# Side-chain replacements in a minibinder directed at a bacterial cupin

The site on this cupin from Pseudomonadota posed a mixed chemical problem. Built from loops and short stretches of strand, it offered a leucine and a proline among small and polar residues, exposed backbone groups, and charges of both signs. A binder had to cover this surface while compensating the polar groups from which it displaced water.

Target sequence: MNQHKPPVAIHAHQAAARSKPSNYPEPFASRMSGRVIRPLGEVFGLSNFGVNLLSLAPGAVSALRHAHLRQDEFVYVLAGAPTLVTAVGETVLAPGMCAGFRAGSGDAHMLVNHSDHECLCLVVGDRTAGDQASYPDDDIAARLGEDGRWLFTHKDGEPY

Starting minibinder sequence: VKRNPAGFTLAFLKEERKSLRAILRKVRQGKVGASPEEREKRIARLQRQIRIVNAQIREVEAQ

Co-folded model of the target and the binder:
């Protein structure tokens, strides 16, 4: 009888894509069209940080522009030319470039694929408890629950 | 040296306040399809959140 164990190693592009395209409530979930997330860390049972292979079709965005209170985030470009959007403007990235977003900095960020080709990024985030996310451009607020699930409301606290 | 027991940073709180003020402006402009009564309730709730954030900013600035 075979036991279910994590594989020793995989080709990252062969990891299962997250079947749910977004955890955001509507109308934001449908804005994530063309984004594919492959949660690589989950393949190996990692729990202390998230490691995702992010694919962006032309026109797709990585997330709503956001900043974390407690969790660091890091991005490494593997292929394509995604645009990094922050409060100070837009920066076109290239393969081999990386960016980091320190927890609590208020440096709200997102990636947008303005090119004609797929972009591929490695995205790493820690899972420090008690996190919150701020969204400067959208009427949404997020808090990390004790179960590890993100809870979303309007900025006035009302549910979606 | 005082500590911030809530763990908030000034940078994070100032961005949160900015975003709350922006949403409050949009709600006051009636750009969301809500009744006048529901709009008033949303305004009141947003104003409460801004007061909370302002108090948190004052606490962090006092350190």
């Amino acid at each position: 009888m075979n036991q279910h164990k994590p594989p020793v190693a995989i080709h990252a592009h062969q990891a299962a894509a997250r079947s749910k395209p977004s955890n955001y409530p509507e109308p934001f979930a449908s804005r994530m069209s063309g984004r594919v997330i492959r949660p690589l860390g989950e393949v190996f049972g990692l729990s202390n940080f998230g490691v995702n292979l992010l694919s962006l079709a032309p026109g797709a965005v990585s997330a709503l522009r956001h900043a974390h209170l407690r969790q660091d985030e890091f991005v490494y470009v593997l292929a394509g030319a995604p645009t990094l959007v922050t409060a100070v403007g837009e920066t076109v990235l290239a393969p081999g470039m990386c960016a980091g977003f320190r927890a609590g900095s208020g440096d709200a960020h997102m990636l947008v694929n303005h090119s004609d080709h797929e972009c591929l990024c490695l995205v790493v985030g820690d899972r420090t408890a008690g996190d919150q996310a701020s969204y400067p451009d959208d009427d949404i607020a997020a808090r990390l629950g004790e179960d590890g699930r993100w809870l979303f409301t309007h900025k006035d606290g009302e549910p979606y | 040296v005082k500590r911030n027991p809530a763990g908030f940073t000034l940078a994070f709180l100032k961005e949160e306040r900015k975003s709350l003020r922006a949403i409050l402006r949009k709600v006051r402009q009636g750009k969301v399809g809500a009744s006048p009564e529901e709009r008033e309730k949303r305004i009141a709730r947003l104003q409460r959140q801004i007061r909370i954030v302002n108090a948190q900013i004052r606490e962090v600035e006092a350190q």

The 63-residue binder approached with an N-terminal loop and two helices. Its Phe8 and Phe12 lay against target Leu69, its Leu20 and Ile23 against target Lys155, and its Arg42 and Arg45 among target Asp139, Asp156 and Glu158. Below, residues numbered up to 63 belong to the binder, and higher numbers to the target.

All structures and effects on binding described here came from computation, not experiment. Each design was made from, and compared with, the best one so far, termed the reference.

1. Replacing arginine 45 and glutamine 49 with glutamate greatly decreased predicted affinity. Arg45 had formed salt bridges with target Asp156 and Glu158, and Gln49 had rested against Asp156. The variant could not be placed reliably on the target. Repulsion between carboxylates was a likely cause, although the replacements were not tested separately. Neither was kept.

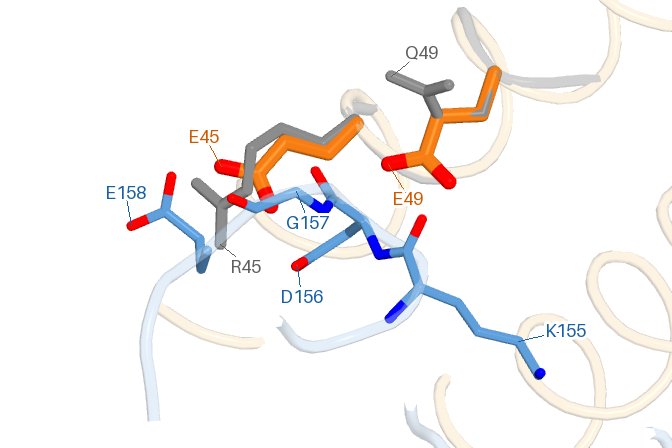
Arginine 45 and glutamine 49 to glutamate, overlaid on the earlier pose near target Asp156 and Glu158, with old side chains in gray, new ones in orange and target residues in blue. Throughout, dashed lines are the polar contacts of just the one model drawn; the text goes by what most predictions agree on, which may be fewer bonds.

2. With glutamate 15 changed to arginine, the binder was predicted to grip the target far less well. Glu15 had only grazed target Gly106 and Ser134, and no dependable binding mode emerged for the variant. Those slight contacts did not explain the loss, though the long cationic side chain may have been hard to accommodate. The starting design remained the reference.

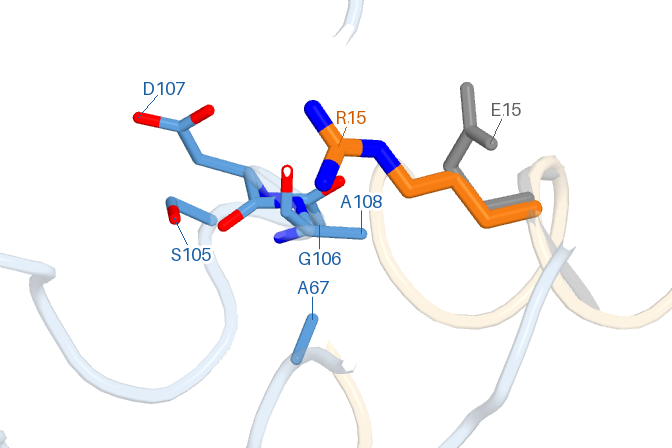
Glutamate 15 to arginine, overlaid on the earlier pose near target Ser105, Gly106 and Asp107.

3. When alanine 6 was changed to serine, modelled binding improved. Ala6 had made a backbone hydrogen bond to target Arg70, whereas Ser6 had no persistent target contact. The contacts therefore did not account for the gain, which may have arisen indirectly through the conformation of the binder's loop. This design became the reference.

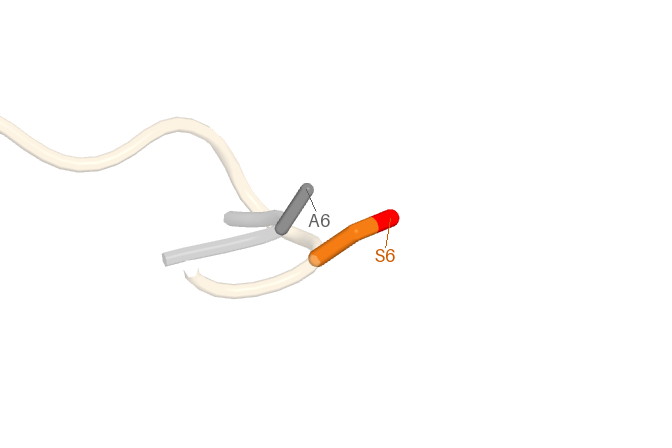
Alanine 6 to serine, with no target residue near enough to be drawn.

4. The phenylalanine 12 to tryptophan variant had lower predicted affinity. Phe12 had nestled against target His68, Leu69, Gln132 and Ser134. The larger indole retained these neighbours and reached Ala67 and Ala133, but binder Gln49, on the second helix, lost its contact with target Asp156. In this sequence background, fitting the larger ring may have cost packing elsewhere. Phe12 was retained.

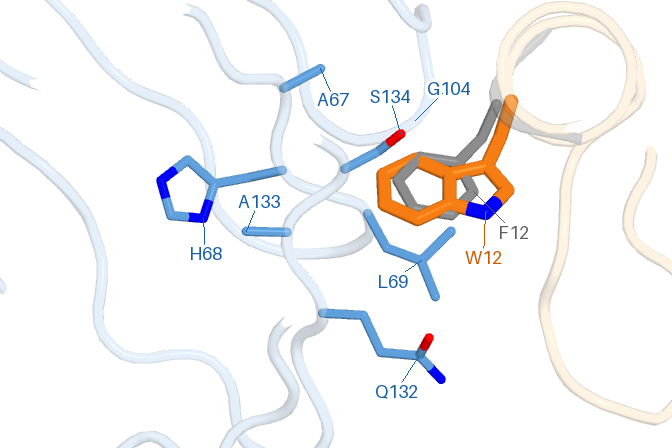
Phenylalanine 12 to tryptophan, among target Ala67, His68, Leu69, Gln132, Ala133 and Ser134.

5. With serine 19 changed to tryptophan, the computed grip on the target was much poorer. Ser19, on the first helix, had sat against target Pro136 and Lys155. The variant had no credible placement, suggesting that an indole was too bulky for the space the serine occupied. The replacement was discarded.

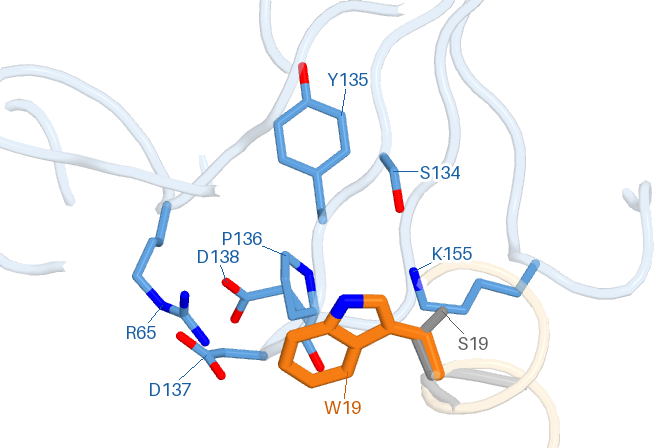
Serine 19 to tryptophan, overlaid on the earlier pose near target Tyr135, Pro136 and Lys155.

6. When serine 19 was changed to leucine, predicted binding was greatly weakened. Again the model settled on no reliable complex. Leucine is smaller than tryptophan, but both add bulk and remove a hydroxyl, so the space beside target Pro136 and Lys155 appeared to suit a small polar residue. Ser19 stayed.

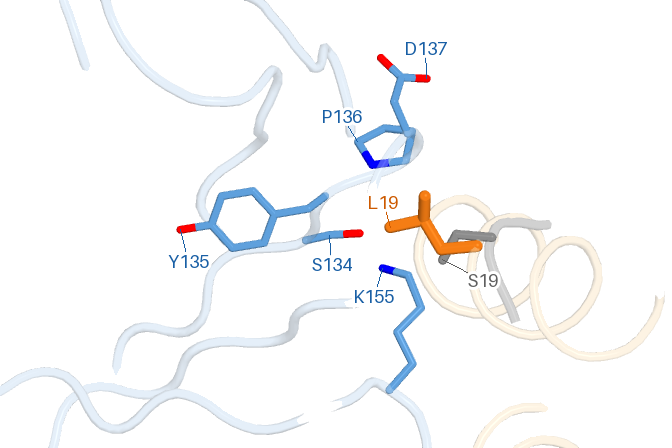
Serine 19 to leucine, overlaid on the earlier pose near target Ser134, Pro136 and Lys155.

7. The predicted affinity of the isoleucine 23 to glutamate variant fell sharply. Ile23, further along the first helix, had leaned on target Asp139 and Lys155. Glutamate could in principle pair with the lysine, but no trustworthy arrangement was found. Lost nonpolar packing and repulsion from Asp139 were plausible causes, and the reference was unchanged.

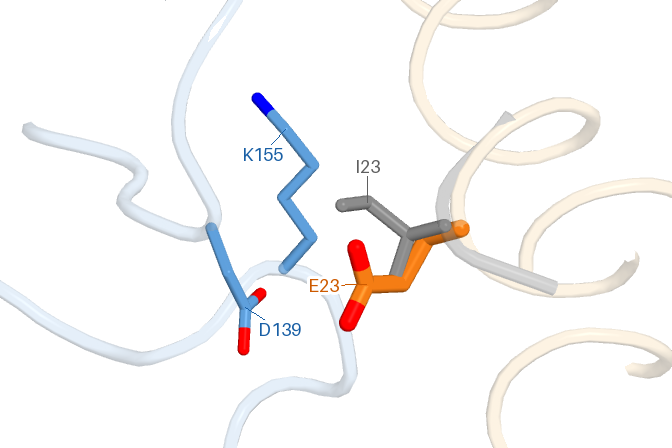
Isoleucine 23 to glutamate, overlaid on the earlier pose beside target Asp139 and Lys155.

8. With glutamate 16 changed to leucine, the binder was expected to hold the target much more weakly. Glu16, on the first helix, had only brushed target Ser134. Leu16 made no lasting contact, and the binder shifted on the target. The carboxylate may have helped orient the helix electrostatically, a role that its sparse contacts would not reveal. Glu16 was kept.

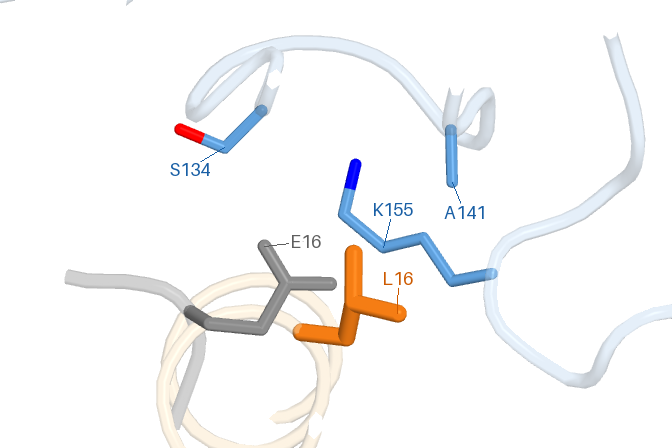
Glutamate 16 to leucine, with target Ser134, Ala141 and Lys155.

9. When glutamate 15 to tryptophan and glutamate 16 to asparagine were introduced together, modelled binding was severely weakened. In the reference, Glu15 lay against target Gly106 and Glu16 lightly met Ser134; the variant's position was uncertain. Added bulk at position 15, lost charge at position 16, or both could have been responsible. Neither replacement was carried forward.

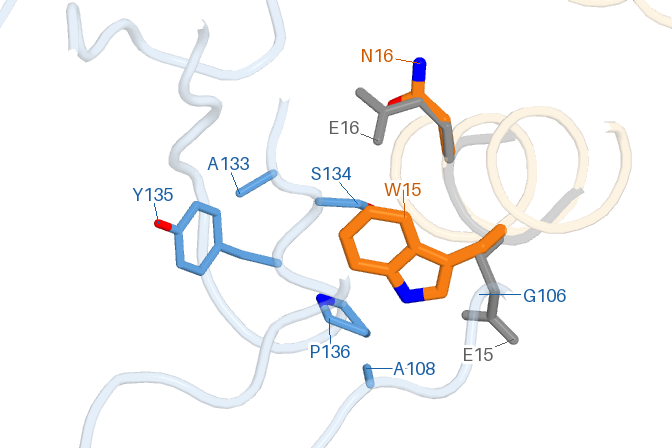
Glutamate 15 to tryptophan and glutamate 16 to asparagine, overlaid on the earlier pose near target Gly106, Ser134 and Pro136.

10. The arginine 3 to tyrosine variant showed a large decrease in predicted affinity. Arg3, in the binder's loop, had hydrogen-bonded to the backbone of target Leu69, despite lying near the like-charged Arg70. Tyr3 found no stable partner, and binder Thr9 lost its packing against target Gly104. The backbone bond apparently helped secure the loop and outweighed any repulsion. Arg3 was retained.

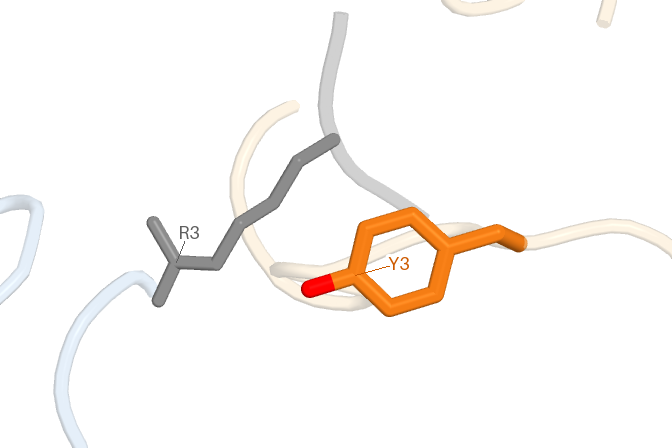
Arginine 3 to tyrosine, with the old binder overlaid on the new pose and no target residue near enough to be drawn.

11. With leucine 46 changed to asparagine, the predicted grip was far worse. Leu46, on the second helix, had rested on target Asp156, and the variant could not be positioned with confidence. Even charged residues offer carbon atoms for packing, which a polar amide probably covered less well while costing more to dehydrate. The design was set aside.

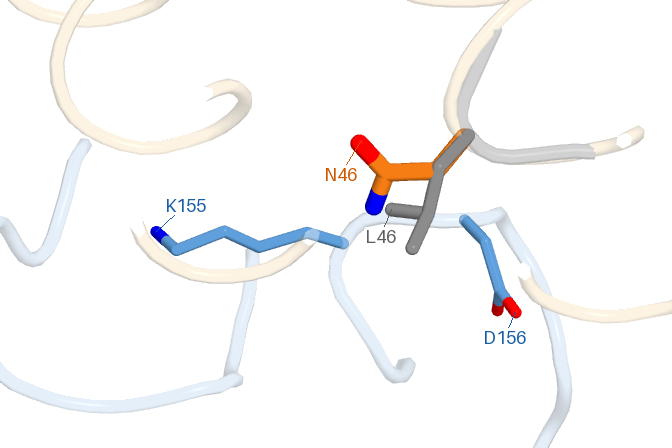
Leucine 46 to asparagine, beside target Lys155 and Asp156.

12. When phenylalanine 12 to tyrosine and glutamate 15 to valine were introduced together, computed binding improved. Tyr12 preserved the ring's contacts with target His68, Leu69, Gln132 and Ser134 and added a hydrogen bond to the Ser134 backbone. Val15 lay against target Gly106, as glutamate had, but with a compact, uncharged side chain. Either replacement could have contributed, and both entered the new reference alongside Ser6.

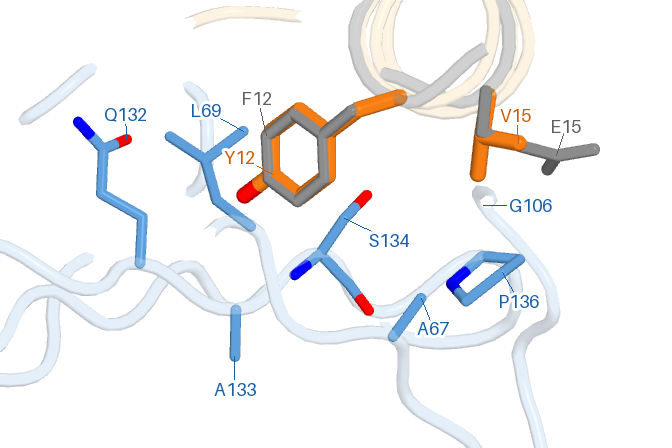
Phenylalanine 12 to tyrosine and glutamate 15 to valine, with target Leu69, Gly106, Gln132 and Ser134.

13. Predicted affinity dropped steeply for the variant combining glycine 7 to asparagine with glutamine 49 to tyrosine. Gly7 had skimmed target Leu69 and Arg70, while Gln49 had contacted Asp156. No convincing complex was obtained. The loop may have needed glycine's backbone freedom, or the tyrosine may have crowded the target, but these effects could not be separated. Neither replacement was kept.

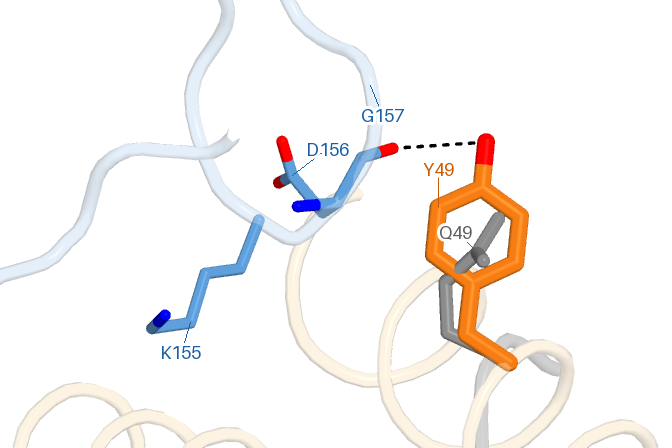
Glutamine 49 to tyrosine, near target Lys155, Asp156 and Gly157.

14. With valine 15 changed to glutamine, the binder was predicted to grip less well. Gln15 kept the contact with target Gly106, reached Pro136 and hydrogen-bonded to Ser134, but binder Tyr12 lost its bond to the Ser134 backbone. Positions 12 and 15, about a helical turn apart, seemed to compete for the same part of the target, so a new contact was not a net gain. Val15 stayed.

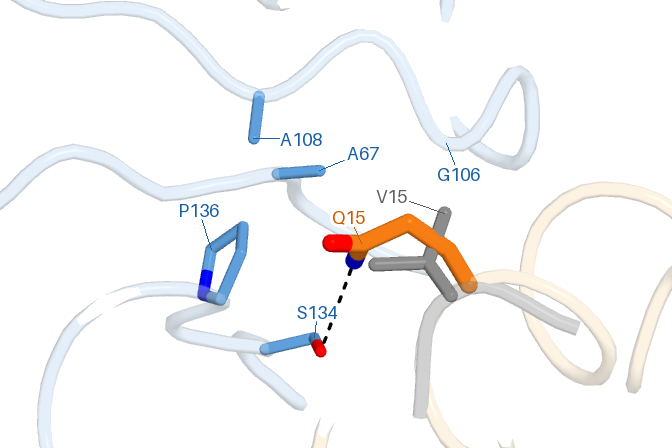
Valine 15 to glutamine, with target Gly106, Ser134 and Pro136.

15. When isoleucine 23 to threonine and arginine 45 to lysine were introduced, modelled binding was much weaker. The binder adopted a different pose, in which Thr23 hydrogen-bonded to target Arg65 instead of lying against Asp139 and Lys155. Lys45 kept the positive charge but not the salt bridges to target Asp156 and Glu158. Either the smaller, more polar threonine or the loss of arginine's broad guanidinium group could have prompted the rearrangement. Both replacements were dropped.

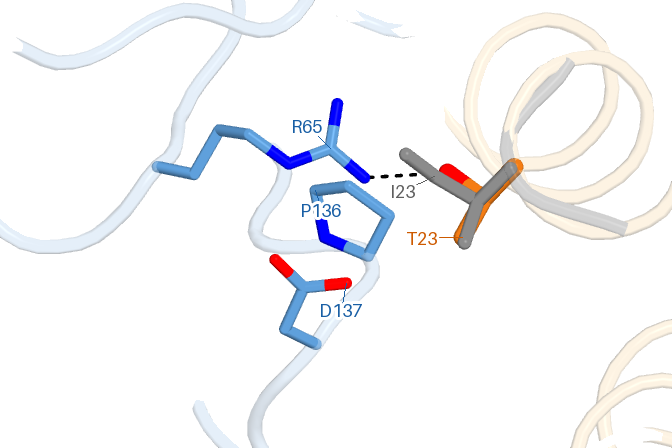
Isoleucine 23 to threonine, with the old binder overlaid on the new pose near target Arg65, Pro136 and Asp137.

16. The arginine 3 to isoleucine variant had far lower predicted affinity. In this reference, Arg3 hydrogen-bonded to the backbones of target Leu69 and Ala103, whereas Ile3 made no sustained contact. New packing of binder Tyr12 against target Gly104, and of binder Leu46 against target Lys155, did not compensate. Together with design 10, this suggested that arginine's reach and hydrogen-bond donors mattered here. The reference stood.

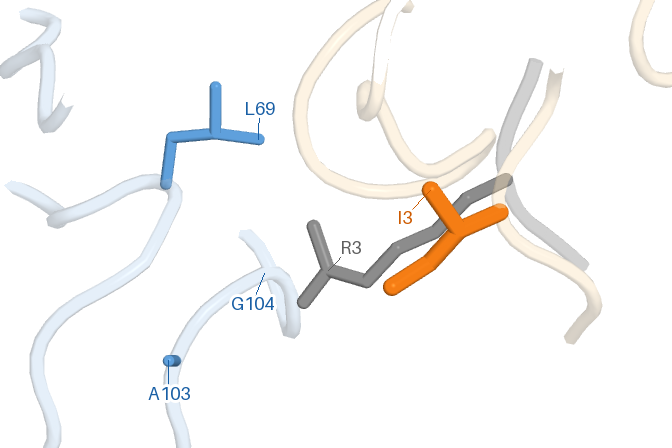
Arginine 3 to isoleucine, with target Leu69, Ala103 and Gly104.

17. With glycine 7 changed to glutamate and glutamine 49 to serine, the expected grip was much looser. Glu7 made only glancing contact with target Leu69, and Ser49 exchanged packing against Asp156 for a hydrogen bond to the Lys155 backbone. Binder Arg3 no longer lay near target Arg70, but also lost its bond to Leu69, which suggested a disturbed loop. As in design 13, neither position could be blamed alone, and the pair was discarded.

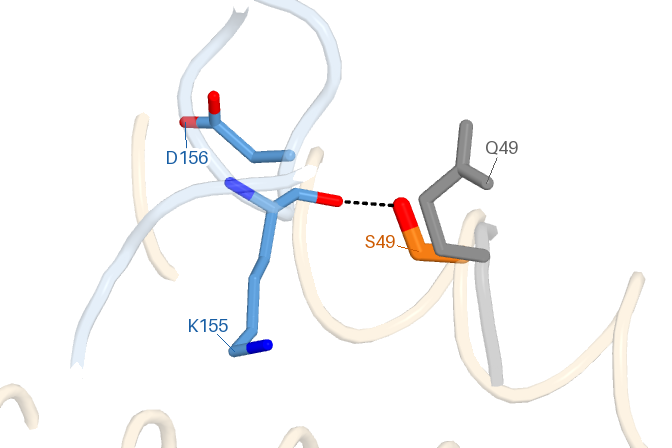
Glutamine 49 to serine, beside target Lys155 and Asp156.

18. When tyrosine 12 was changed to tryptophan, predicted binding improved. Trp12 gave up the contact with target His68 and the bond to the Ser134 backbone, but hydrogen-bonded to the Ala67 backbone and spread across Ala67, Leu69, Gly104, Gln132, Ala133 and Ser134. Binder Glu16 gained packing against target Ser134 and a salt bridge with Lys155, which binder Leu46 now also touched. This sequence differed from design 4 only in having valine rather than glutamate at position 15, so the value of tryptophan depended on its neighbour. The compact valine may have let the indole settle more favorably. The replacement was kept.

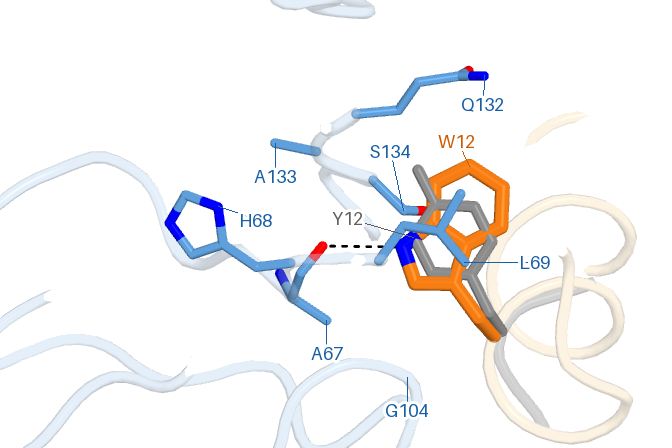
Tyrosine 12 to tryptophan, among target Ala67, Leu69, Gly104, Gln132, Ala133 and Ser134.

Design 18 was the best overall, combining alanine 6 to serine, phenylalanine 12 to tryptophan and glutamate 15 to valine. Its predicted binding was far better than that of the starting design, and its interface was modelled with confidence.

Final minibinder sequence: VKRNPSGFTLAWLKVERKSLRAILRKVRQGKVGASPEEREKRIARLQRQIRIVNAQIREVEAQ

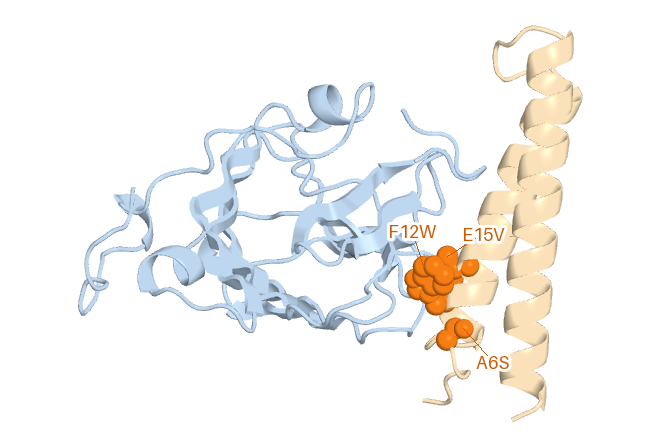
The whole final complex, with the target in pale blue, the binder in pale orange and the side chains that differ from the start as orange spheres.

Taken together, the predictions favored an aromatic residue at binder position 12, lying between target Leu69 and the Gln132 to Ser134 strand and able to donate a hydrogen bond to the backbone. Tryptophan served best, provided that position 15 held the compact valine. In the binder's loop, they favored Arg3 for backbone hydrogen bonding and, for unclear reasons, serine at position 6. Binder Phe8, Thr9, Ala11 and Leu20 also lined the interface but were never varied.

Around target Lys155, the predictions favored an acidic residue at position 16, a small polar one at 19, and branched hydrophobic ones at 23 and 46. The target's acidic patch of Asp139, Asp156 and Glu158 was matched by binder Arg42 and Arg45, although Arg42 was never replaced, and Arg45, like Gly7 and Gln49, was changed only in combination. The models argued against long or bulky side chains at 15 and 19, carboxylates facing the acidic patch, polar residues at 23 and 46, and replacements that gained a local contact while unsettling the rest of the interface.